Biochemist: What surface of TrbM, from Pseudomonadaceae, does this antibody Fv cover? Numbering runs sequentially along each chain.

Target: MKLNKLLTSIWLGTLLVASVPAHAKDPCKTVLCMWGKLKGAGTVDNCDSAVSDYFDIIKKKKGKIRWSATADARQDFLDSCPAADSDKTKQINNKFGKLRG

Starting binder: VH: EVQLQESGPSLVKPSQTLSLTCSVTGDSVTNSYWSWIRKFPGNKLEYMGYIRLAGNADYHPSLKSRISITRDTSKNQYYLQLNSVTTEDTATYYCASREDLVWGAGTTVTVSS VL: DIVLTQSPATLSVTPGDSVSLSCRASQSVDDDLHWYQQKSHESPRLLIKYASTLESGIPSRFSGSGSGTDFTLSINSVETEDFGMYFCQQDDDSLETFGGGTKLEIK

In silico complex, binder last:
């Protein structure tokens, strides 16, 4: 009795990535993307997640957003990029650090 | 519980550098933001600046050219340097936790010949 | 710079009186305004944080109200230990500023 080779037609249609890793934050890409946003020039392609990483940093106390603390945390994130010029990260954060995005 | 204590000279001559130390207990100096604030004669308060988590600092614009805030993580201390002082710099100097709103007792510094 | 204007500059009262101290900001600071008491030769003592939240260990006769630009510290039935300087602080902006203070003194 030879088994029919029916297994060859069941493919890939359910290759669900069951364990996609959480998005890893890249502060250097965020600096580049946010600098581009600040200047309104250059290429900002593929910046959606890097920009969201910045604006999703929110500090709350007693259920309310604390914008000075939020700006502090956002500045620290930009400054965690070793290659970043601190004058540029300060300019980015002066413009955007207290915005909802 | 966070506690802060200022130390340094009580008298500094004009044109010299004022150097103060804040000793922090109850938290690591690397785990928070730490401020220097001064109170002038007449009770006016001025926020001088603060040191951030990575050790870089932000300063009041009027002081930016002559102020430095630094830290020593091994001693759990942070420091104020104010260059080229004048009699206008006579004040009580406080260290403070920026996030916890806790202040030291202050140290009075007189700038006089 | 956000200017905080406190009034009155001096308030003379008898123990048992109820009082209100004003702090007004030159622009909105939301509720990022804090109240301190400072007695002579002591560190400032936080009374009220975020406009209306009583700090742990502060007597319930102290209360704070307001948001935006107009803030009030109230002391219900002043006690003898309450005399001293009171000032407000805003930290809505990274350049923090302070009010000029109100001296609460015995009449």
């Amino acid at each position: 009795m030879k088994l029919n080779k029916l297994l060859t037609s069941i493919w890939l249609g359910t290759l669900l990535v069951a364990s996609v890793p959480a998005h890893a934050k890249d502060p250097c890409k965020t600096v580049l993307c946010m600098w581009g946003k600040l200047k309104g020039a250059g290429t900002v392609d593929n910046c959606d997640s890097a920009v969201s990483d910045y604006f999703d940093i929110i500090k709350k106390k007693k259920g309310k957003i604390r914008w000075s603390a939020t700006a502090d945390a956002r500045q620290d994130f930009l400054d965690s990029c070793p290659a970043a010029d601190s004058d540029k990260t300060k300019q980015i954060n002066n413009k955007f650090g207290k915005l909802r995005g | 519980e966070v506690q802060l204590q200022e130390s340094g000279p009580s008298l500094v001559k004009p044109s010299q550098t004022l150097s103060l130390t804040c000793s922090v207990t109850g938290d690591s100096v690397t785990n928070s933001y730490w401020s220097w604030i001064r109170k002038f004669p007449g009770n006016k308060l001025e926020y001088m600046g603060y040191i951030r988590l990575a050790g870089n600092a932000d300063y009041h614009p009027s002081l930016k050219s002559r102020i430095s805030i630094t830290r020593d993580t091994s001693k759990n201390q942070y420091y104020l340097q104010l260059n080229s002082v004048t009699t206008e710099d006579t004040a009580t100097y406080y260290c403070a936790s920026r996030e916890d709103l806790v202040w030291g007792a202050g140290t009075t510094v007189t700038v006089s010949s | 710079d956000i200017v905080l204007t406190q009034s009155p500059a001096t308030l003379s009262v008898t123990p048992g009186d109820s009082v209100s101290l004003s702090c007004r900001a030159s622009q909105s600071v939301d509720d990022d305004l804090h109240w301190y008491q400072q007695k002579s030769h002591e560190s400032p003592r936080l009374l009220i944080k975020y406009a209306s939240t009583l700090e742990s260990g502060i007597p319930s006769r102290f209360s704070g109200s307001g948001s935006g630009t107009d803030f009030t510290l109230s002391i219900n039935s002043v006690e003898t230990e309450d005399f001293g300087m009171y000032f407000c602080q805003q930290d809505d902006d990274s350049l923090e500023t302070f009010g000029g203070g109100t001296k609460l003194e015995i009449k």

Structural biologist: The heavy chain covers an acidic helical stretch, and the light chain meets loops rich in lysine and arginine. All structures and outcomes here are computed, not measured.

Biochemist: We begin with light-chain S to D at position 52, where serine has no lasting target contact. Does affinity rise or fall against the start?

Structural biologist: Predicted affinity rises. The aspartate forms a salt bridge with target K62, probably helping to hold that lysine, which also gains contacts with light-chain D31 and Y50. This becomes the reference, the design we build on and compare against.

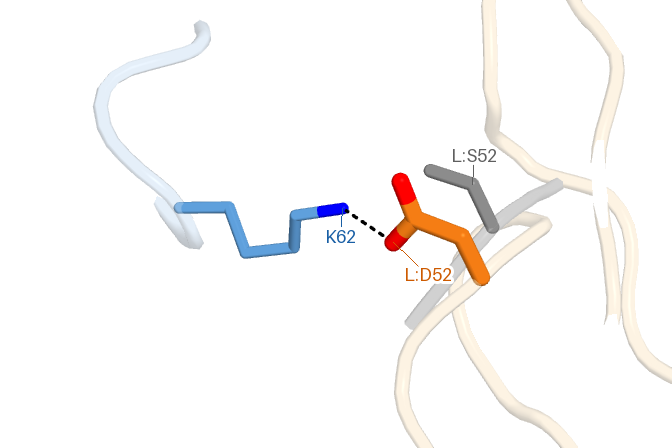
Light-chain S to D at position 52, with the old side chain gray, the new orange and target K62 blue. Throughout, dashed lines are the polar contacts of just the one model drawn; the description keeps to bonds found in a majority of the models.

Biochemist: Next, heavy-chain A to S at position 57 accompanies light-chain D to S at position 52. The alanine's backbone hydrogen-bonds to target K90, and the aspartate pairs with target K62. Is affinity enhanced?

Structural biologist: No, it is predicted to diminish. Both bonds disappear. Undoing the charge pair could explain this, so the heavy-chain serine's share is unclear.

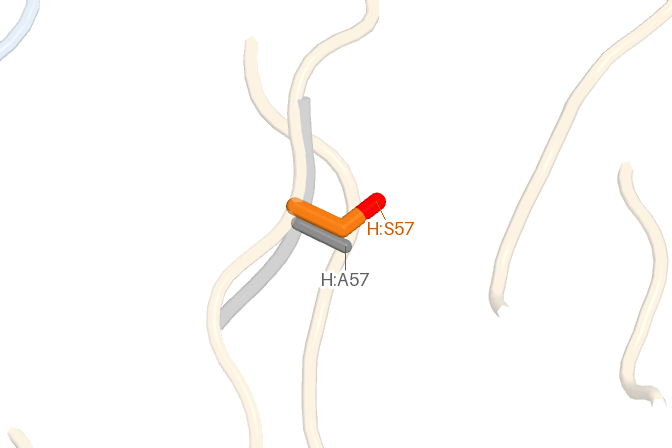
Heavy-chain A to S at position 57.

Biochemist: Light-chain D to E at position 32 alters a salt-bridge partner of target R66. Tell me whether it gains or loses affinity.

Structural biologist: It loses predicted affinity. Glutamate only grazes target R66, W67 and S68. The charge is unchanged, so the extra length probably misplaces the carboxylate.

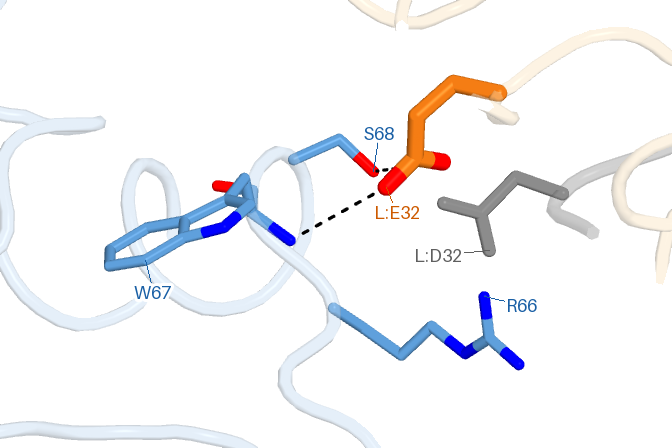
Light-chain D to E at position 32, with target R66, W67 and S68.

Biochemist: Take heavy-chain Y to F at position 33 with light-chain D to N at position 52. The tyrosine rests against target D72 and D76, hydrogen-bonding to the latter; the aspartate pairs with target K62. Is this an upgrade?

Structural biologist: No, a large predicted downgrade, with no reliable placement of the binder. Removing either the hydroxyl or the charge could be responsible.

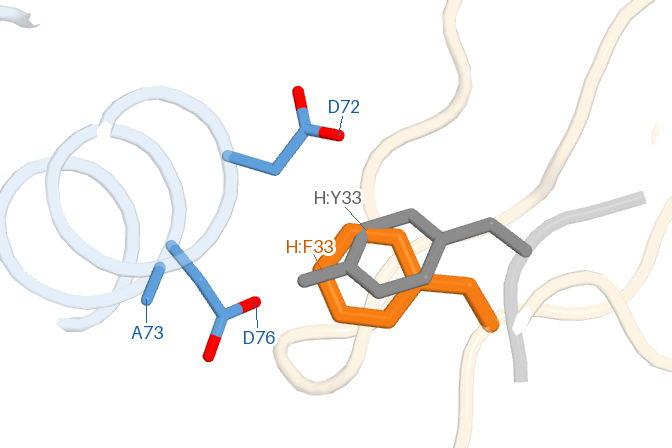
Heavy-chain Y to F at position 33, with target D72, A73 and D76.

Biochemist: How would light-chain D to Y at position 92 affect binding? The aspartate only brushes target S68 and K98.

Structural biologist: It is expected to strengthen it, and becomes the reference. The tyrosine hardly meets target S68, so its own contacts offer no explanation. Light-chain S94 gains a hydrogen bond to target K98, suggesting an indirect effect.

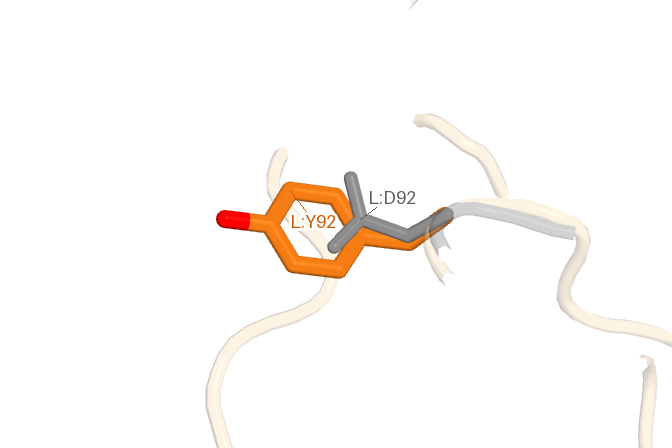
Light-chain D to Y at position 92.

Biochemist: Now come light-chain D to Y at position 32 and Y to T at position 50. The aspartate pairs with target R66; the tyrosine lies against target K61, K62 and R66, with a backbone hydrogen bond to K62. How is the interaction altered?

Structural biologist: The modelled interaction is greatly diminished, and no dependable arrangement emerges. Both changes remove partners of target R66, a plausible cause, though their effects cannot be separated.

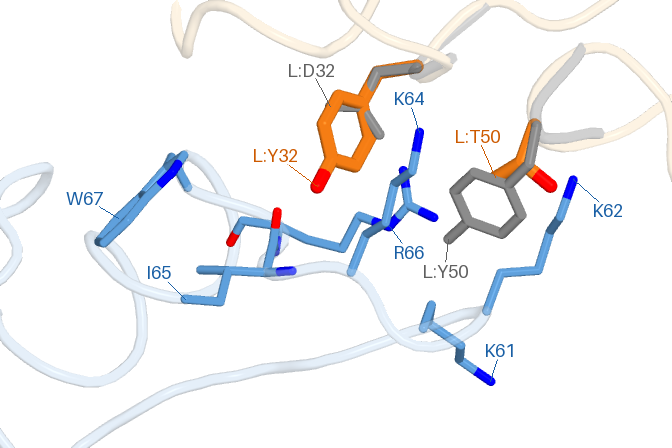
Light-chain D to Y at position 32 and Y to T at position 50, overlaid on the earlier pose near target K61, K62 and R66.

Biochemist: Consider heavy-chain L to A at position 53 with light-chain D to Y at position 31. The leucine touches target D76; the aspartate bridges target K62, K64 and R66. Is affinity lost or gained?

Structural biologist: Much predicted affinity is lost. Alanine makes no stable contact, tyrosine merely leans on target K64, and light-chain D52 loses its salt bridge. Weaker charge pairing is a likely contributor, but neither change is isolated.

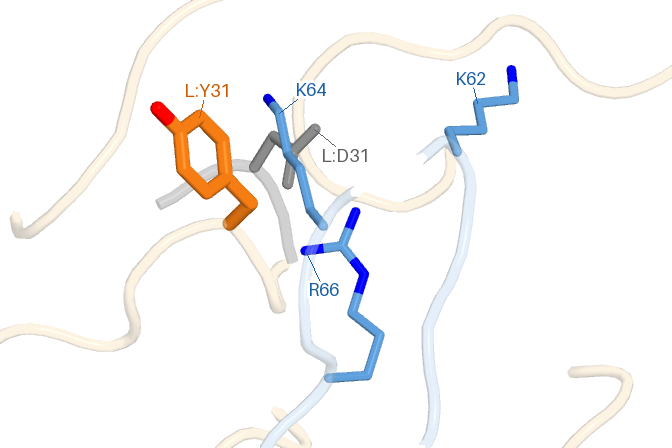
Light-chain D to Y at position 31, with target K62, K64 and R66.

Biochemist: Heavy-chain Y to W at position 50 replaces a ring that touches and hydrogen-bonds to target D72. Does affinity improve on the reference?

Structural biologist: No, computed affinity drops sharply. Tryptophan scarcely reaches target D72, probably because the bulkier ring fits differently and lacks the hydroxyl.

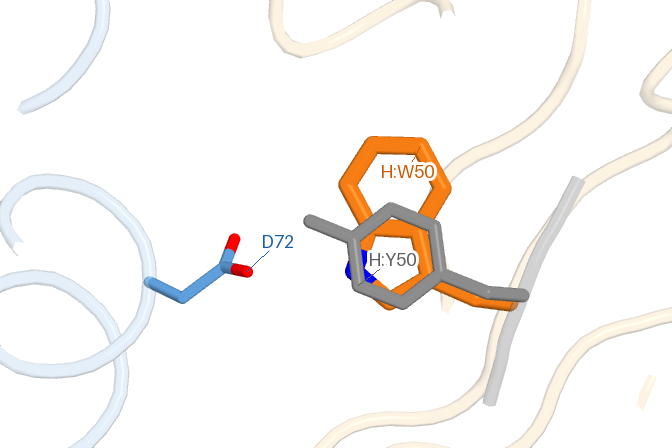
Heavy-chain Y to W at position 50, with target D72.

Biochemist: Heavy-chain N to S at position 56 shortens a hydrogen-bond partner of target D79. Does that gain or lose affinity?

Structural biologist: It gains greatly in the prediction and becomes the reference. Serine keeps the bond, while heavy-chain L53 and A54 gain backbone hydrogen bonds to target D76. The smaller residue may let the loop settle against the helix, although heavy-chain R52 gives up its salt bridge with target D76 and its bond to the backbone of target D72.

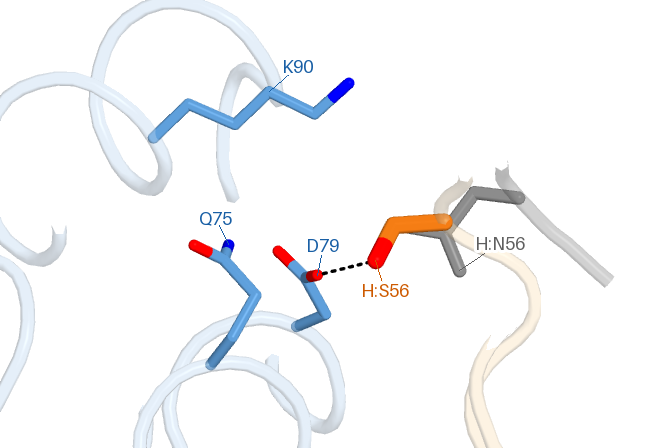
Heavy-chain N to S at position 56, with target Q75, D79 and K90.

Biochemist: Is heavy-chain R to E at position 52 an upgrade? The arginine lies along target D72, Q75 and D76, forming a salt bridge with D72.

Structural biologist: No, it is a severe predicted downgrade, leaving the binding geometry uncertain. The acidic helix probably repels glutamate.

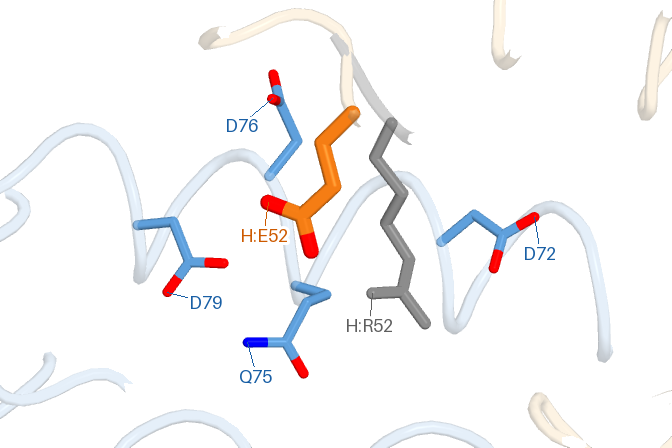
Heavy-chain R to E at position 52, with target D72, Q75, D76 and D79.

Biochemist: Heavy-chain Y to D at position 33 comes with light-chain S to D at position 94. The tyrosine contacts target D72 and D76; the serine hydrogen-bonds to target S68 and K98. How would binding respond?

Structural biologist: It is predicted to weaken greatly, with no trustworthy complex to inspect. Placing an acid beside the target's aspartates may hurt, as may losing the serine's bonds.

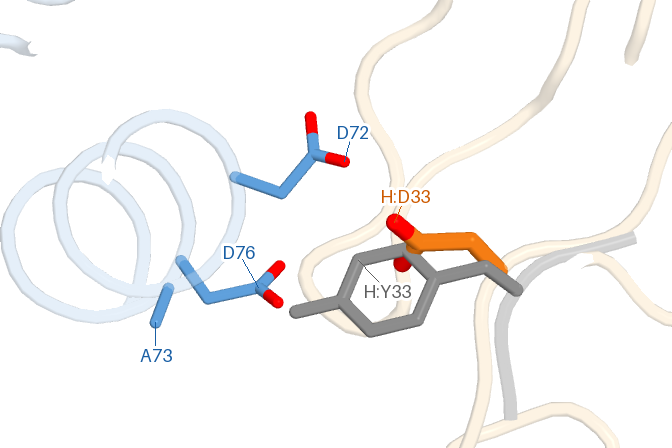
Heavy-chain Y to D at position 33, overlaid on the earlier pose near target D72, A73 and D76.

Biochemist: Next are heavy-chain L to K at position 53 and light-chain D to S at position 91. The leucine touches target D76 and bonds to it through the backbone; the aspartate skims target S68. State the effect on the interaction.

Structural biologist: The modelled interaction is enhanced, and both changes enter the reference. Lysine keeps the backbone bond, serine still skims target S68, and light-chain D31 gains a salt bridge with target K64. Positive charge near the acidic helix may help, but neither change can take sole credit.

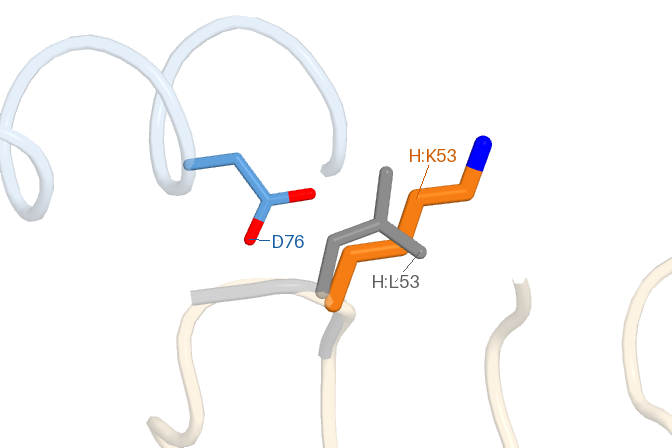
Heavy-chain L to K at position 53, with target D76.

Biochemist: On this reference, heavy-chain Y to W at position 50 again replaces a hydrogen-bond partner of target D72. Does affinity fall or rise?

Structural biologist: Predicted affinity falls steeply. Tryptophan now rests against target D72 without hydrogen-bonding, and heavy-chain R52 loses its salt bridge there. Ring contact alone seems insufficient.

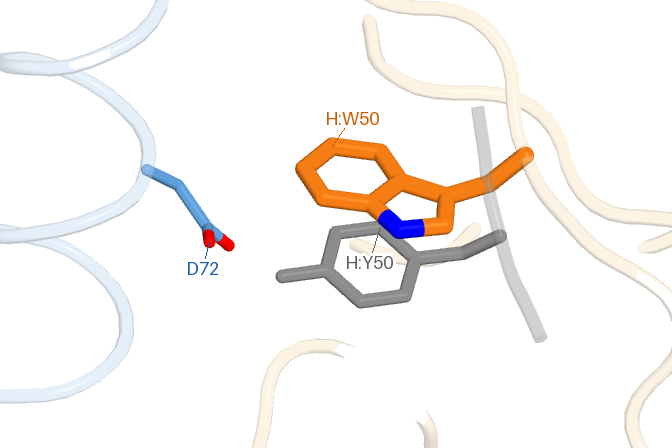
Heavy-chain Y to W at position 50, beside target D72.

Biochemist: Does heavy-chain S to N at position 56 enhance affinity? The serine hydrogen-bonds to target D79.

Structural biologist: No, computed affinity is much diminished. Asparagine keeps that bond, but heavy-chain K53 and A54 lose their backbone bonds to target D76. This supports the idea that serine helps by accommodating the neighboring loop.

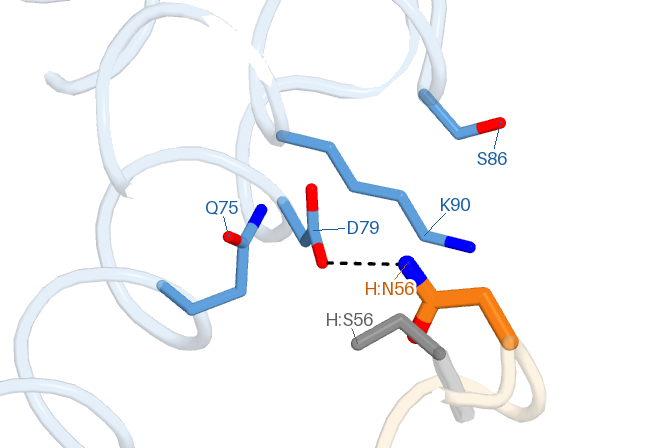
Heavy-chain S to N at position 56, with target Q75, D79, S86 and K90.

Biochemist: Take heavy-chain R to Q at position 52 with light-chain D to W at position 30. The arginine pairs with target D72 and touches Q75; the aspartate grazes target K64. Tell me whether affinity is gained or lost.

Structural biologist: A large loss is predicted, and the binder shifts. Glutamine touches target Q75 and tryptophan meets target W67, but heavy-chain positions 50 and 52 both release target D72. That may be the main cost, though either change could drive the shift.

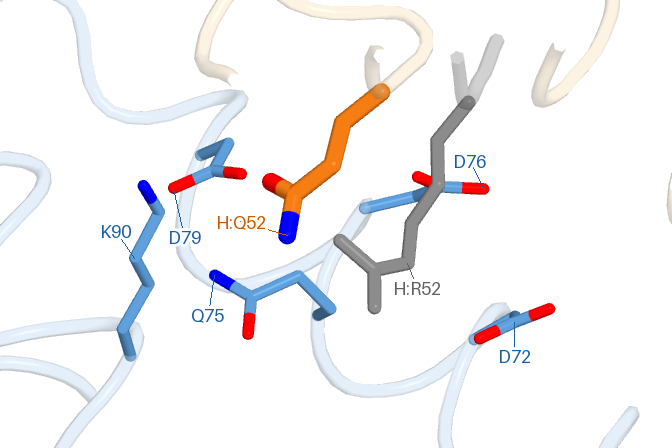
Heavy-chain R to Q at position 52, with target D72, Q75 and D76.

Biochemist: Is heavy-chain S to Q at position 56, replacing the serine bonded to target D79, an upgrade?

Structural biologist: No, a predicted downgrade. Glutamine touches target D79 without the hydrogen bond, perhaps being too long to align. It costs less than asparagine, however, so size is only part of the explanation.

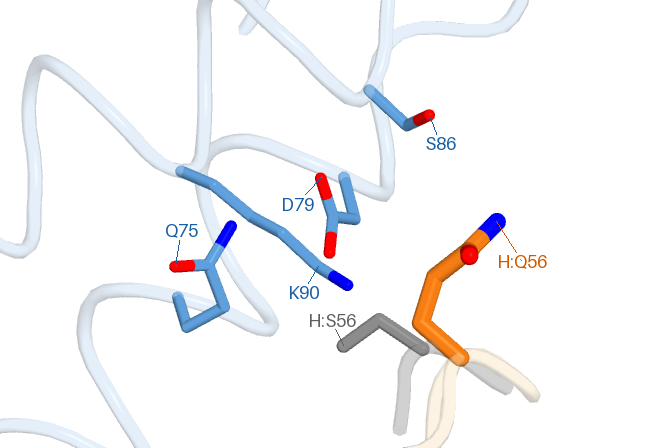
Heavy-chain S to Q at position 56, with target Q75, D79, S86 and K90.

Biochemist: Which design comes out best overall?

Structural biologist: The one carrying heavy-chain K53 and S56 with light-chain D52, S91 and Y92. It is predicted to bind far better than the start, with a confidently modelled interface.

Final binder: VH: EVQLQESGPSLVKPSQTLSLTCSVTGDSVTNSYWSWIRKFPGNKLEYMGYIRKAGSADYHPSLKSRISITRDTSKNQYYLQLNSVTTEDTATYYCASREDLVWGAGTTVTVSS VL: DIVLTQSPATLSVTPGDSVSLSCRASQSVDDDLHWYQQKSHESPRLLIKYADTLESGIPSRFSGSGSGTDFTLSINSVETEDFGMYFCQQSYDSLETFGGGTKLEIK

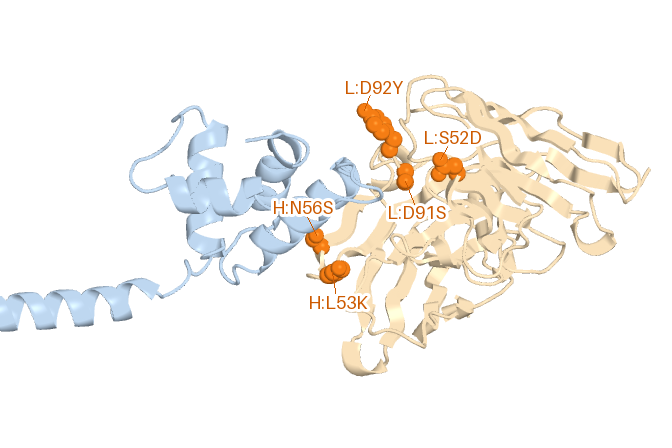
The final complex, with the target pale blue, the binder pale orange and changed side chains as orange spheres.

Biochemist: What does this target want from a binder?

Structural biologist: Along the acidic helix, the predictions favor hydrogen-bond donors and positive charge: heavy-chain Y33, Y50, R52 and R98 surround target D72. Small, polar heavy-chain S56 bonds to target D79 and seems to let the nearby backbone reach target D76.

Opposite the basic residues, they favor aspartates: light-chain D31, D32 and D52 for the cluster of target K62, K64 and R66, light-chain D93 for target K98, and heavy-chain D58 for target K90. Light-chain Y50 and S94 add ring contact and hydrogen bonds.

They argue against removing the charge at position 52 of either chain, lengthening light-chain D32, putting tryptophan at heavy-chain position 50, or replacing heavy-chain S56 with an amide side chain.